# Substitutions in a minibinder against a MarR-type helix-turn-helix protein

The site on this HTH marR-type domain-containing protein posed a problem of mixed chemistry. Its helices presented aromatic and aliphatic surface among basic, acidic and polar side chains, so a 65-residue minibinder had to cover nonpolar patches while accommodating nearby charges. Nothing was measured experimentally; all structures and binding effects were computed.

Target sequence: MSEQFDRQDSFGWMINVVAHDAAKRFEAELKKHGLTAALWPTMMCLWEEEGVTQRDIAAKSKVENSTTTRTLDKLEKLGLVERHPDPNSRRSFRIYLTEEGRSLNETLLPIPLAVNKELMSPLEPAEQKEMLRLLKKLVAEI

Starting binder: SREEAKELLRRTKEEAEPFAGEEDGPIIKDMVDYHESLLEEDGELTPEQFFGLRFLYEFLRESRR

Backbone model:
């Protein structure tokens, strides 16, 4: 009875502790550029394809439309995006990157890779490869 | 929503209190502080961040038994 579930040996707990560390490192790096993890999915969508609607971004980012509106407001205030009237609909806008928003791609794209590298650095290279192989098997079943 | 996340954070802080002196007390506190910092000012949690906070809350409740 006094022996509780040993959370330190729990797969779910360990995964969440590691994910937390990754999230903190990522957020800290983005903050150097005035960004947050919440803004990142929208920037990724636009780096992939500009001229999309807010609804398109919300769908790809899997967030509510109101959240996307607030994210775009922040990005516009930061000078990274612009809203242009949609020629096919007077009630919607198409979202474009500014030159500054486009140029951040080169600066920011290395961040996830660098975070992952540091996160896995306690493991030997063979261990890293095996862990990723096993994680891919789990992800494939989702 | 931001309000749902704030309530979840409040409850998680309550659930975390008994663990402050335990071996992983510092990481539990760090997770709580991290989510709190995300909600300061005009912050909202991403779906992933919300899931992480909910997981922490539920896990602590189960561990308290």
């Amino acid at each position: 009875m006094s022996e509780q579930f040993d959370r330190q040996d729990s797969f779910g707990w360990m995964i969440n502790v590691v994910a937390h560390d990754a999230a903190k490192r990522f957020e800290a790096e983005l903050k150097k550029h005035g960004l947050t993890a919440a803004l990142w999915p929208t920037m990724m969508c636009l780096w992939e394809e500009e001229g999309v609607t807010q609804r398109d971004i919300a769908a790809k980012s899997k967030v509510e439309n109101s959240t996307t509106t607030r994210t775009l407001d922040k990005l516009e205030k930061l000078g990274l995006v612009e809203r242009h009237p949609d020629p096919n609909s007077r009630r919607s806008f198409r979202i474009y990157l500014t030159e500054e928003g486009r140029s951040l791609n080169e600066t920011l794209l290395p961040i996830p890779l660098a975070v992952n590298k540091e996160l896995m650095s306690p493991l030997e290279p063979a261990e890293q490869k095996e862990m990723l192989r096993l994680l891919k098997k789990l992800v494939a079943e989702i | 929503s931001r309000e749902e996340a704030k309530e979840l954070l409040r409850r998680t802080k309550e659930e975390a209190e008994p663990f402050a002196g335990e071996e992983d007390g510092p990481i539990i506190k760090d997770m709580v502080d991290y989510h709190e910092s995300l909600l300061e000012e005009d912050g909202e949690l991403t779906p992933e961040q919300f899931f992480g906070l909910r997981f922490l809350y539920e896990f602590l409740r189960e561990s308290r038994r």

Each round made substitutions in the template, the best design up to that point, and was judged against it.

## Round 1: leucine 56 to phenylalanine

With leucine 56 changed to phenylalanine, predicted affinity fell. Both side chains packed on target Trp13 from helix 3, but in the variant the binder's Met31 and Phe55 lost that tryptophan. The larger ring may have crowded its neighbours. Leucine stayed.

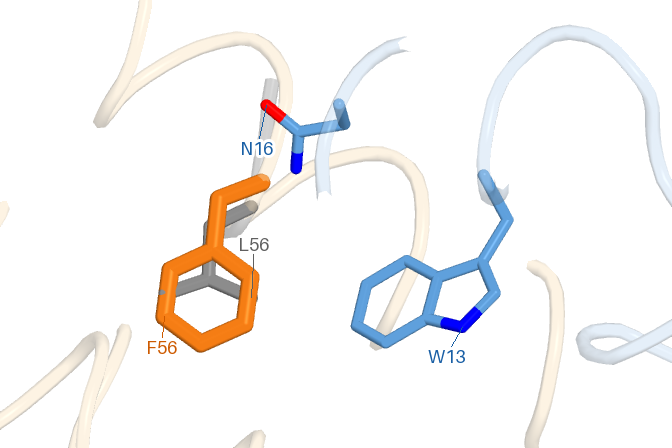
Leucine 56 to phenylalanine beside Trp13 and Asn16, with the old side chain gray, the new one orange and target residues blue. Each close-up shows one of several predicted models, with close polar atoms joined by dashes; the description keeps to bonds found in a majority of the models.

## Round 2: isoleucine 27 to methionine, methionine 31 to leucine

Isoleucine 27 to methionine with methionine 31 to leucine produced far looser predicted binding. In the template's helix 2, Ile27 lay on target Val17, and Met31 spanned Trp13, Val17 and His20. The variant could not be placed reliably, so its contacts were unknown and neither substitution could be singled out. Both were dropped.

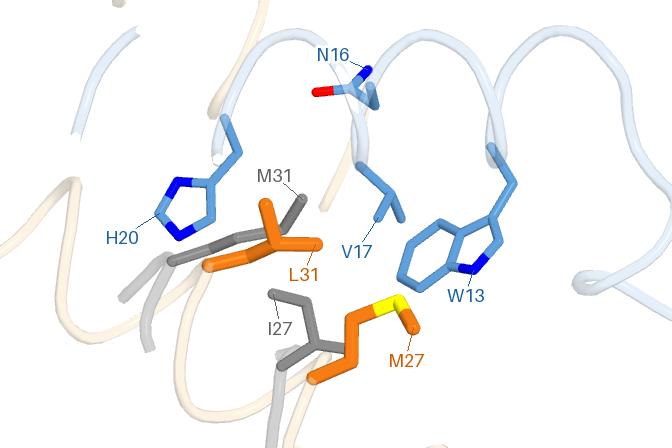
Isoleucine 27 to methionine and methionine 31 to leucine, with target Trp13, Asn16, Val17 and His20.

## Round 3: glycine 52 to serine

The glycine 52 to serine variant was predicted to engage the target about as strongly as the template. Either residue only grazed target Asn16 from helix 3, and the added hydroxyl found no partner on the target. Glycine was retained.

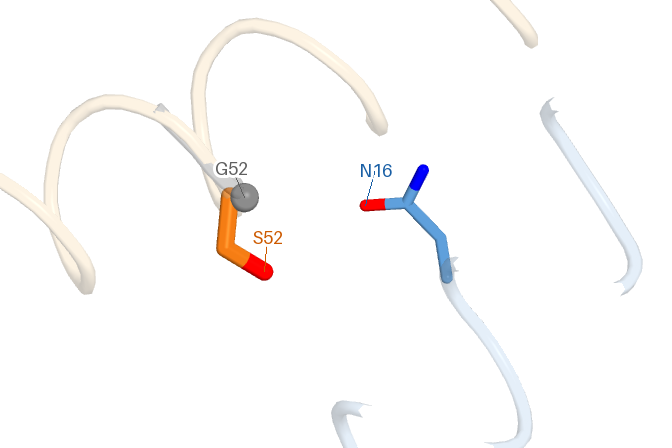
Glycine 52 to serine near target Asn16.

## Round 4: tyrosine 34 to phenylalanine, glycine 52 to arginine

Changing tyrosine 34 to phenylalanine and glycine 52 to arginine improved predicted binding. Phe34, in helix 2, kept the tyrosine's packing on target His20, Ala23 and Lys24 and added Glu27. Arg52 only brushed Asn16, Ala19 and Ala23. Broader coverage may have helped, although the credit could not be divided. Like charges also drew close: binder Arg2 to target Arg70, and binder Glu41 to target Glu27. This variant became the template.

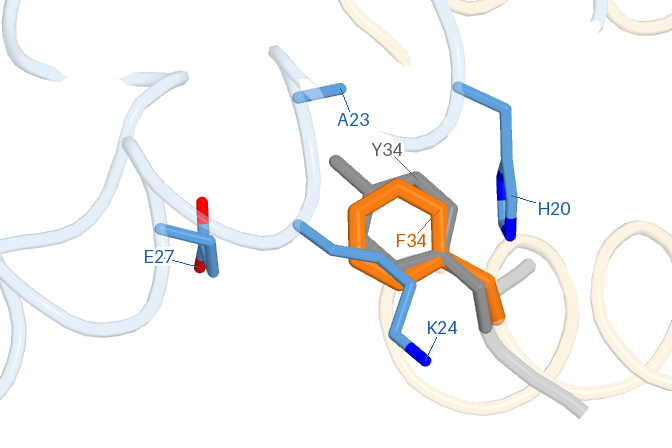
Tyrosine 34 to phenylalanine among target His20, Ala23, Lys24 and Glu27.

## Round 5: glutamate 22 to aspartate

Checked in silico, glutamate 22 to aspartate looked like a wash. The shorter acid preserved this loop's salt bridge to target Arg7. Binder Asp24 gained contacts with Arg7, Gln8 and Trp13, while binder Glu23 left Gln8. Glutamate remained.

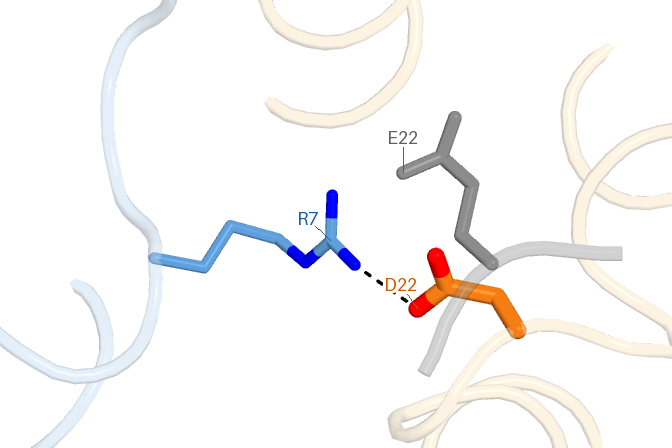
Glutamate 22 to aspartate beside target Arg7.

## Round 6: glutamate 41 to glutamine

With glutamine in place of glutamate 41, predicted affinity rose. The helix 2 carboxylate had sat close to target Glu27, whereas the amide hydrogen-bonded to it and still packed on Thr36. Turning repulsion into a hydrogen bond probably outweighed the loss of a salt bridge between binder Asp42 and target Lys74. Gln41 entered the template.

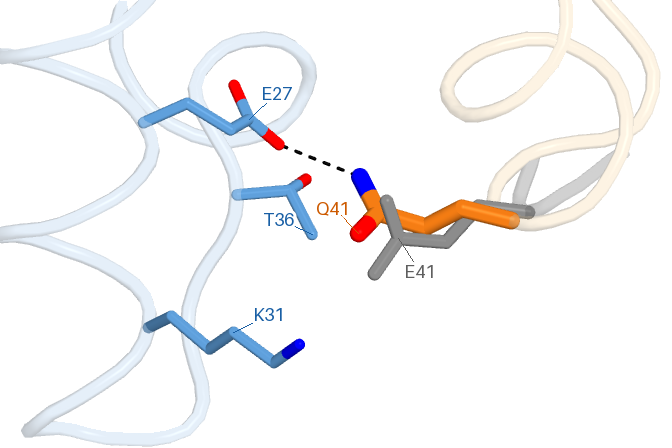
Glutamate 41 to glutamine with target Glu27, Lys31 and Thr36.

## Round 7: aspartate 42 to asparagine

Aspartate 42 to asparagine gave looser computed binding than the template. Asp42, in helix 2, also lay near target Glu27, but its neutral replacement made only glancing contact with Thr36 and Lys74. Binder Gln41 lost its hydrogen bond to Glu27, which may have cost more than removing the charge saved. Aspartate was kept.

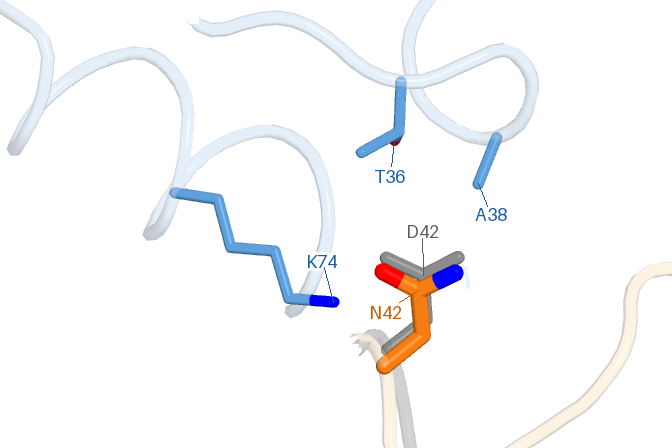
Aspartate 42 to asparagine with target Thr36, Ala38 and Lys74.

## Round 8: arginine 2 to alanine

The arginine 2 to alanine variant bound about as strongly as the template in the model. Alanine removed a helix 1 charge near target Arg70 and made no lasting target contact, suggesting that the repulsion had been minor. Arginine stayed.

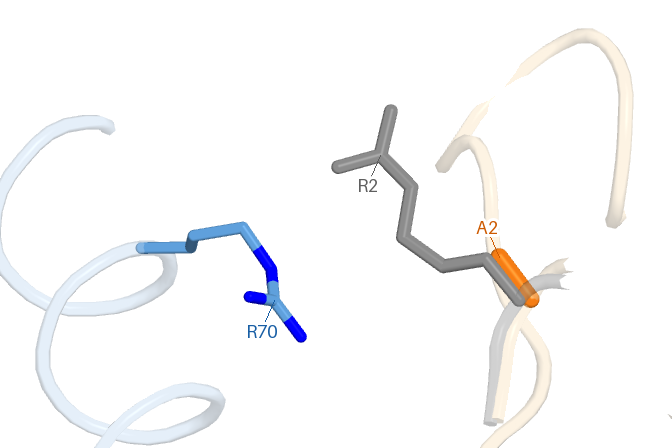
Arginine 2 to alanine near target Arg70.

## Round 9: phenylalanine 59 to isoleucine

Changing phenylalanine 59 to isoleucine left predicted binding essentially untouched. Both packed on target Phe5, Arg7 and Trp13 from helix 3, and binder Ser63 gained a hydrogen bond to Arg7. Nonpolar bulk apparently sufficed without a ring. The template kept phenylalanine.

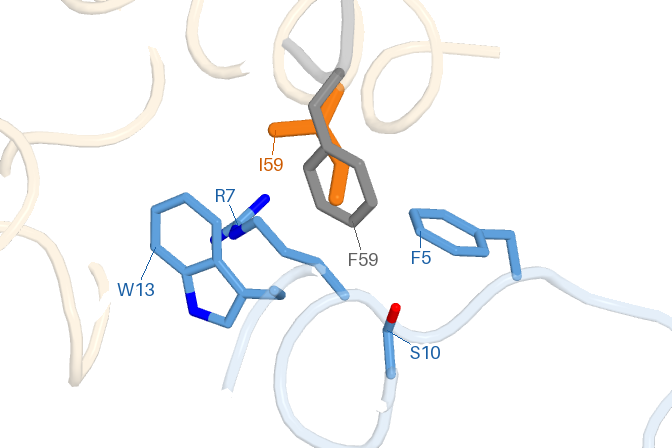
Phenylalanine 59 to isoleucine with target Phe5, Arg7, Ser10 and Trp13.

## Round 10: isoleucine 27 to valine, methionine 31 to valine

Isoleucine 27 to valine with methionine 31 to valine looked like a downgrade in silico. Val27 held target Val17 and added Trp13, but Val31 touched only His20, giving up methionine's contacts with Trp13 and Val17. Lost reach at position 31 was a plausible cause, though untested alone. Neither valine was adopted.

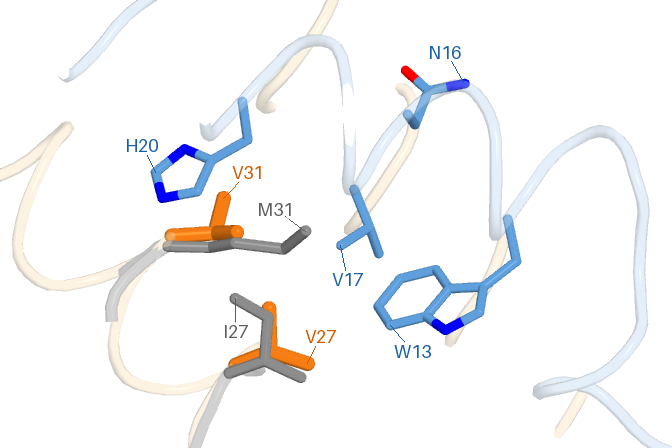
Isoleucine 27 and methionine 31, each to valine, with target Trp13, Asn16, Val17 and His20.

## Round 11: leucine 38 to lysine, phenylalanine 59 to isoleucine

When the binder carried leucine 38 to lysine and phenylalanine 59 to isoleucine, predicted affinity dropped. Lys38, in helix 2, kept leucine's packing on target Glu27 and added a salt bridge, but binder Gln41 lost its hydrogen bond there. Ile59 held target Arg7 and Trp13 without Phe5. Since Ile59 alone had been neutral, suspicion fell on the lysine, perhaps competing with Gln41. Both were discarded.

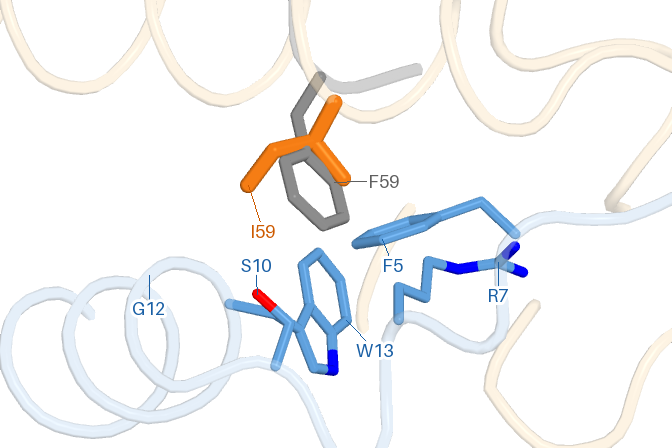
Phenylalanine 59 to isoleucine with target Phe5, Arg7, Ser10, Gly12 and Trp13.

## Round 12: glutamate 23 to phenylalanine

Glutamate 23 to phenylalanine produced roughly equivalent predicted binding. The ring rested on target Gln8, as the loop glutamate had, and reached nothing new. The template was unchanged.

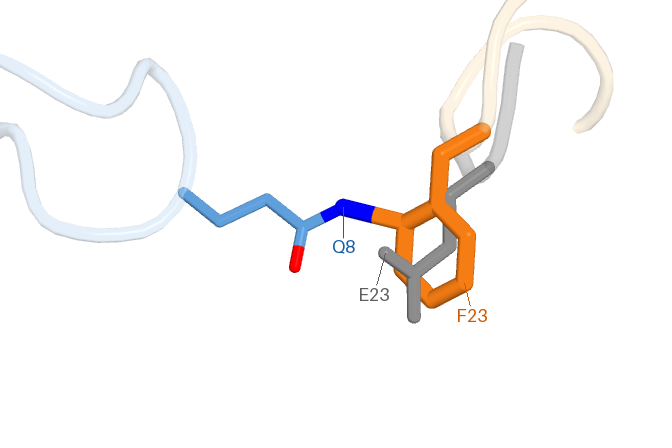
Glutamate 23 to phenylalanine beside target Gln8.

## Round 13: glutamate 23 to valine

The glutamate 23 to valine variant was also computed to bind about as well as the template. Valine scarcely reached target Gln8, while binder Glu44 gained a hydrogen bond to target Thr67. Packing on Gln8 seemed dispensable, but glutamate stayed.

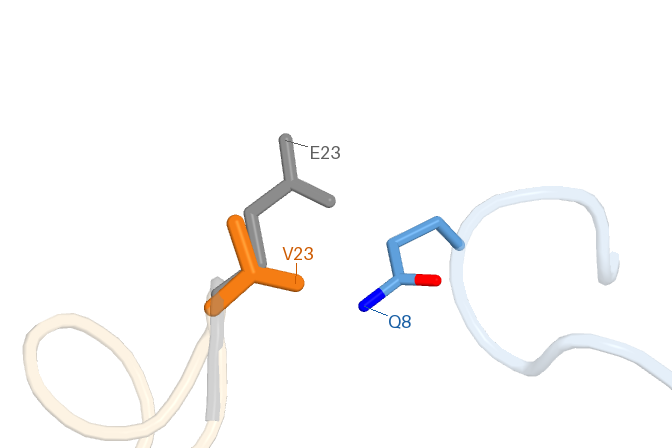
Glutamate 23 to valine beside target Gln8.

## Round 14: phenylalanine 55 to tyrosine

Changing phenylalanine 55 to tyrosine had little effect on predicted binding. The helix 3 ring stayed on target Asn16 but left Gly12, and its hydroxyl formed no hydrogen bond to the target. Phenylalanine was retained.

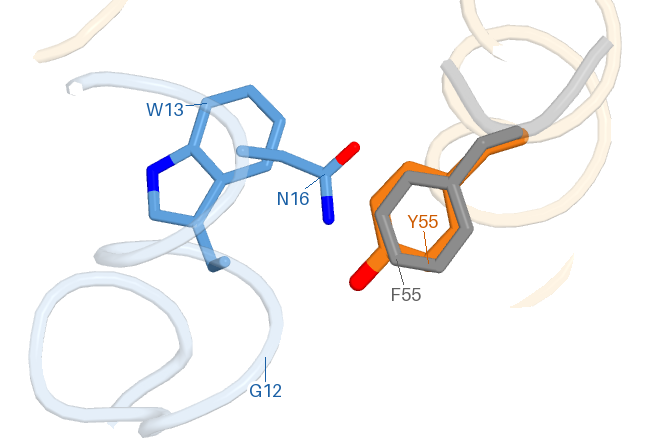
Phenylalanine 55 to tyrosine with target Gly12, Trp13 and Asn16.

## Round 15: threonine 46 to leucine

In silico, threonine 46 to leucine looked like an upgrade. From the loop before helix 3, threonine had packed on target Ala38; leucine covered Pro41 as well. The longer hydrocarbon side chain probably suited this nonpolar patch. Nearby, binder Glu44 gained packing and a hydrogen bond with target Thr67. Leu46 was carried forward.

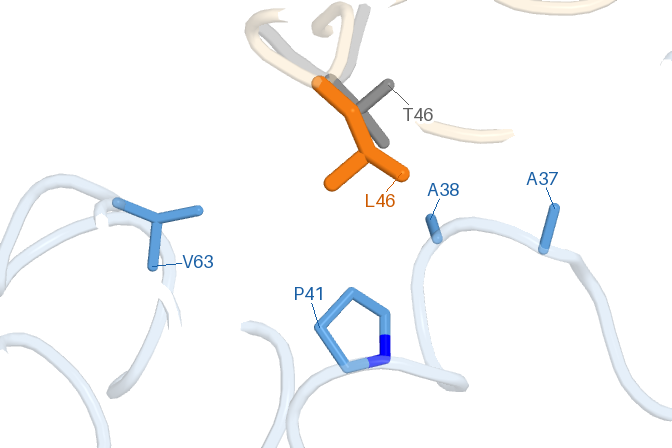
Threonine 46 to leucine with target Ala37, Ala38, Pro41 and Val63.

## Round 16: aspartate 30 to phenylalanine

With aspartate 30 changed to phenylalanine, predicted affinity fell sharply. The helix 2 aspartate had hydrogen-bonded to target His20 and formed a salt bridge with Lys24. A phenyl ring could supply neither, which may explain why no dependable binding arrangement emerged. Aspartate stayed.

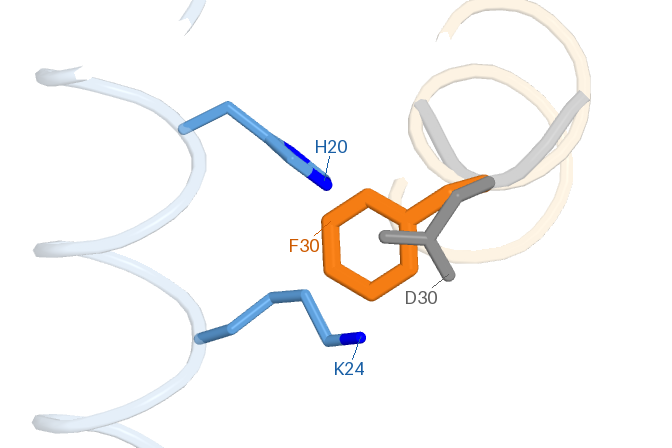
Aspartate 30 to phenylalanine, laid onto the earlier design's pose, with target His20 and Lys24.

## Round 17: glutamate 23 to aspartate, aspartate 42 to phenylalanine

Glutamate 23 to aspartate with aspartate 42 to phenylalanine produced much looser predicted binding. Asp23 lost glutamate's hydrogen bond and packing with target Gln8. Phe42 kept target Ala38 and added Lys74, but binder Gln41 lost its hold on Glu27 and Thr36. The earlier tolerance at position 23 pointed toward Phe42, without isolating it. Neither was kept.

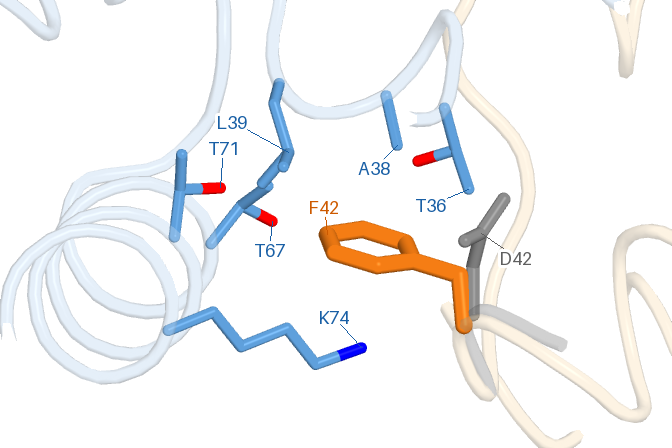
Aspartate 42 to phenylalanine with target Thr36, Ala38, Leu39, Thr67, Thr71 and Lys74.

## Round 18: arginine 2 to alanine, glutamate 44 to aspartate

The variant pairing arginine 2 to alanine with glutamate 44 to aspartate was predicted to bind about as strongly as the template. Ala2 again removed the like charge near target Arg70. The shorter loop residue Asp44 gave up glutamate's hydrogen bond to Thr67 and salt bridge to Arg70. Either those contacts mattered little or the changes offset each other. The template stood.

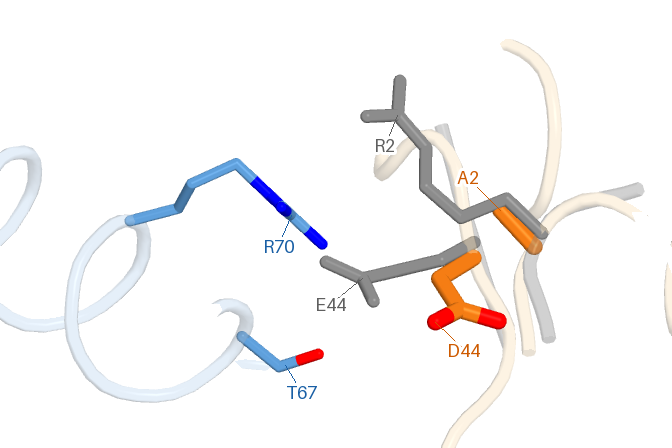
Arginine 2 to alanine and glutamate 44 to aspartate, with target Thr67 and Arg70.

## The resulting design

The best design came from round 15 and carried Phe34, Gln41, Leu46 and Arg52. It was predicted to bind far better than the starting binder, with a confidently modelled interface.

Final binder: SREEAKELLRRTKEEAEPFAGEEDGPIIKDMVDFHESLLEQDGELLPEQFFRLRFLYEFLRESRR

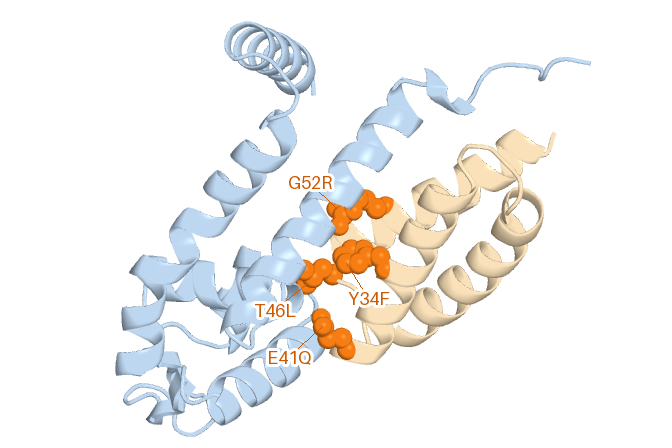
The final complex, with the target pale blue, the binder pale orange and side chains differing from the start as orange spheres.

## What the target wanted from a binder

The predictions favored a closely fitted nonpolar cluster around target Trp13 and Val17, supplied by binder Ile27, Ile28, Met31, Phe55, Leu56 and Phe59. Positions 55 and 59 tolerated tyrosine and isoleucine respectively, whereas enlarging Leu56 or replacing Ile27 and Met31 together fared worse. Leucine at 46 suited target Ala38 and Pro41. Phe34, along target His20 to Glu27, was favored in combination with Arg52.

Among polar contacts, the predictions favored aspartate at 30 for target His20 and Lys24, and a neutral amide at 41 for target Glu27. The acidic loop at 22 and 24 paired with target Arg7, with either acid serving at 22. They argued against an aromatic ring at 30 and against replacing Leu38 or Asp42 in ways that disturbed Gln41: every variant that lost its hydrogen bond was predicted to bind less well, even when it added a salt bridge or removed a like charge.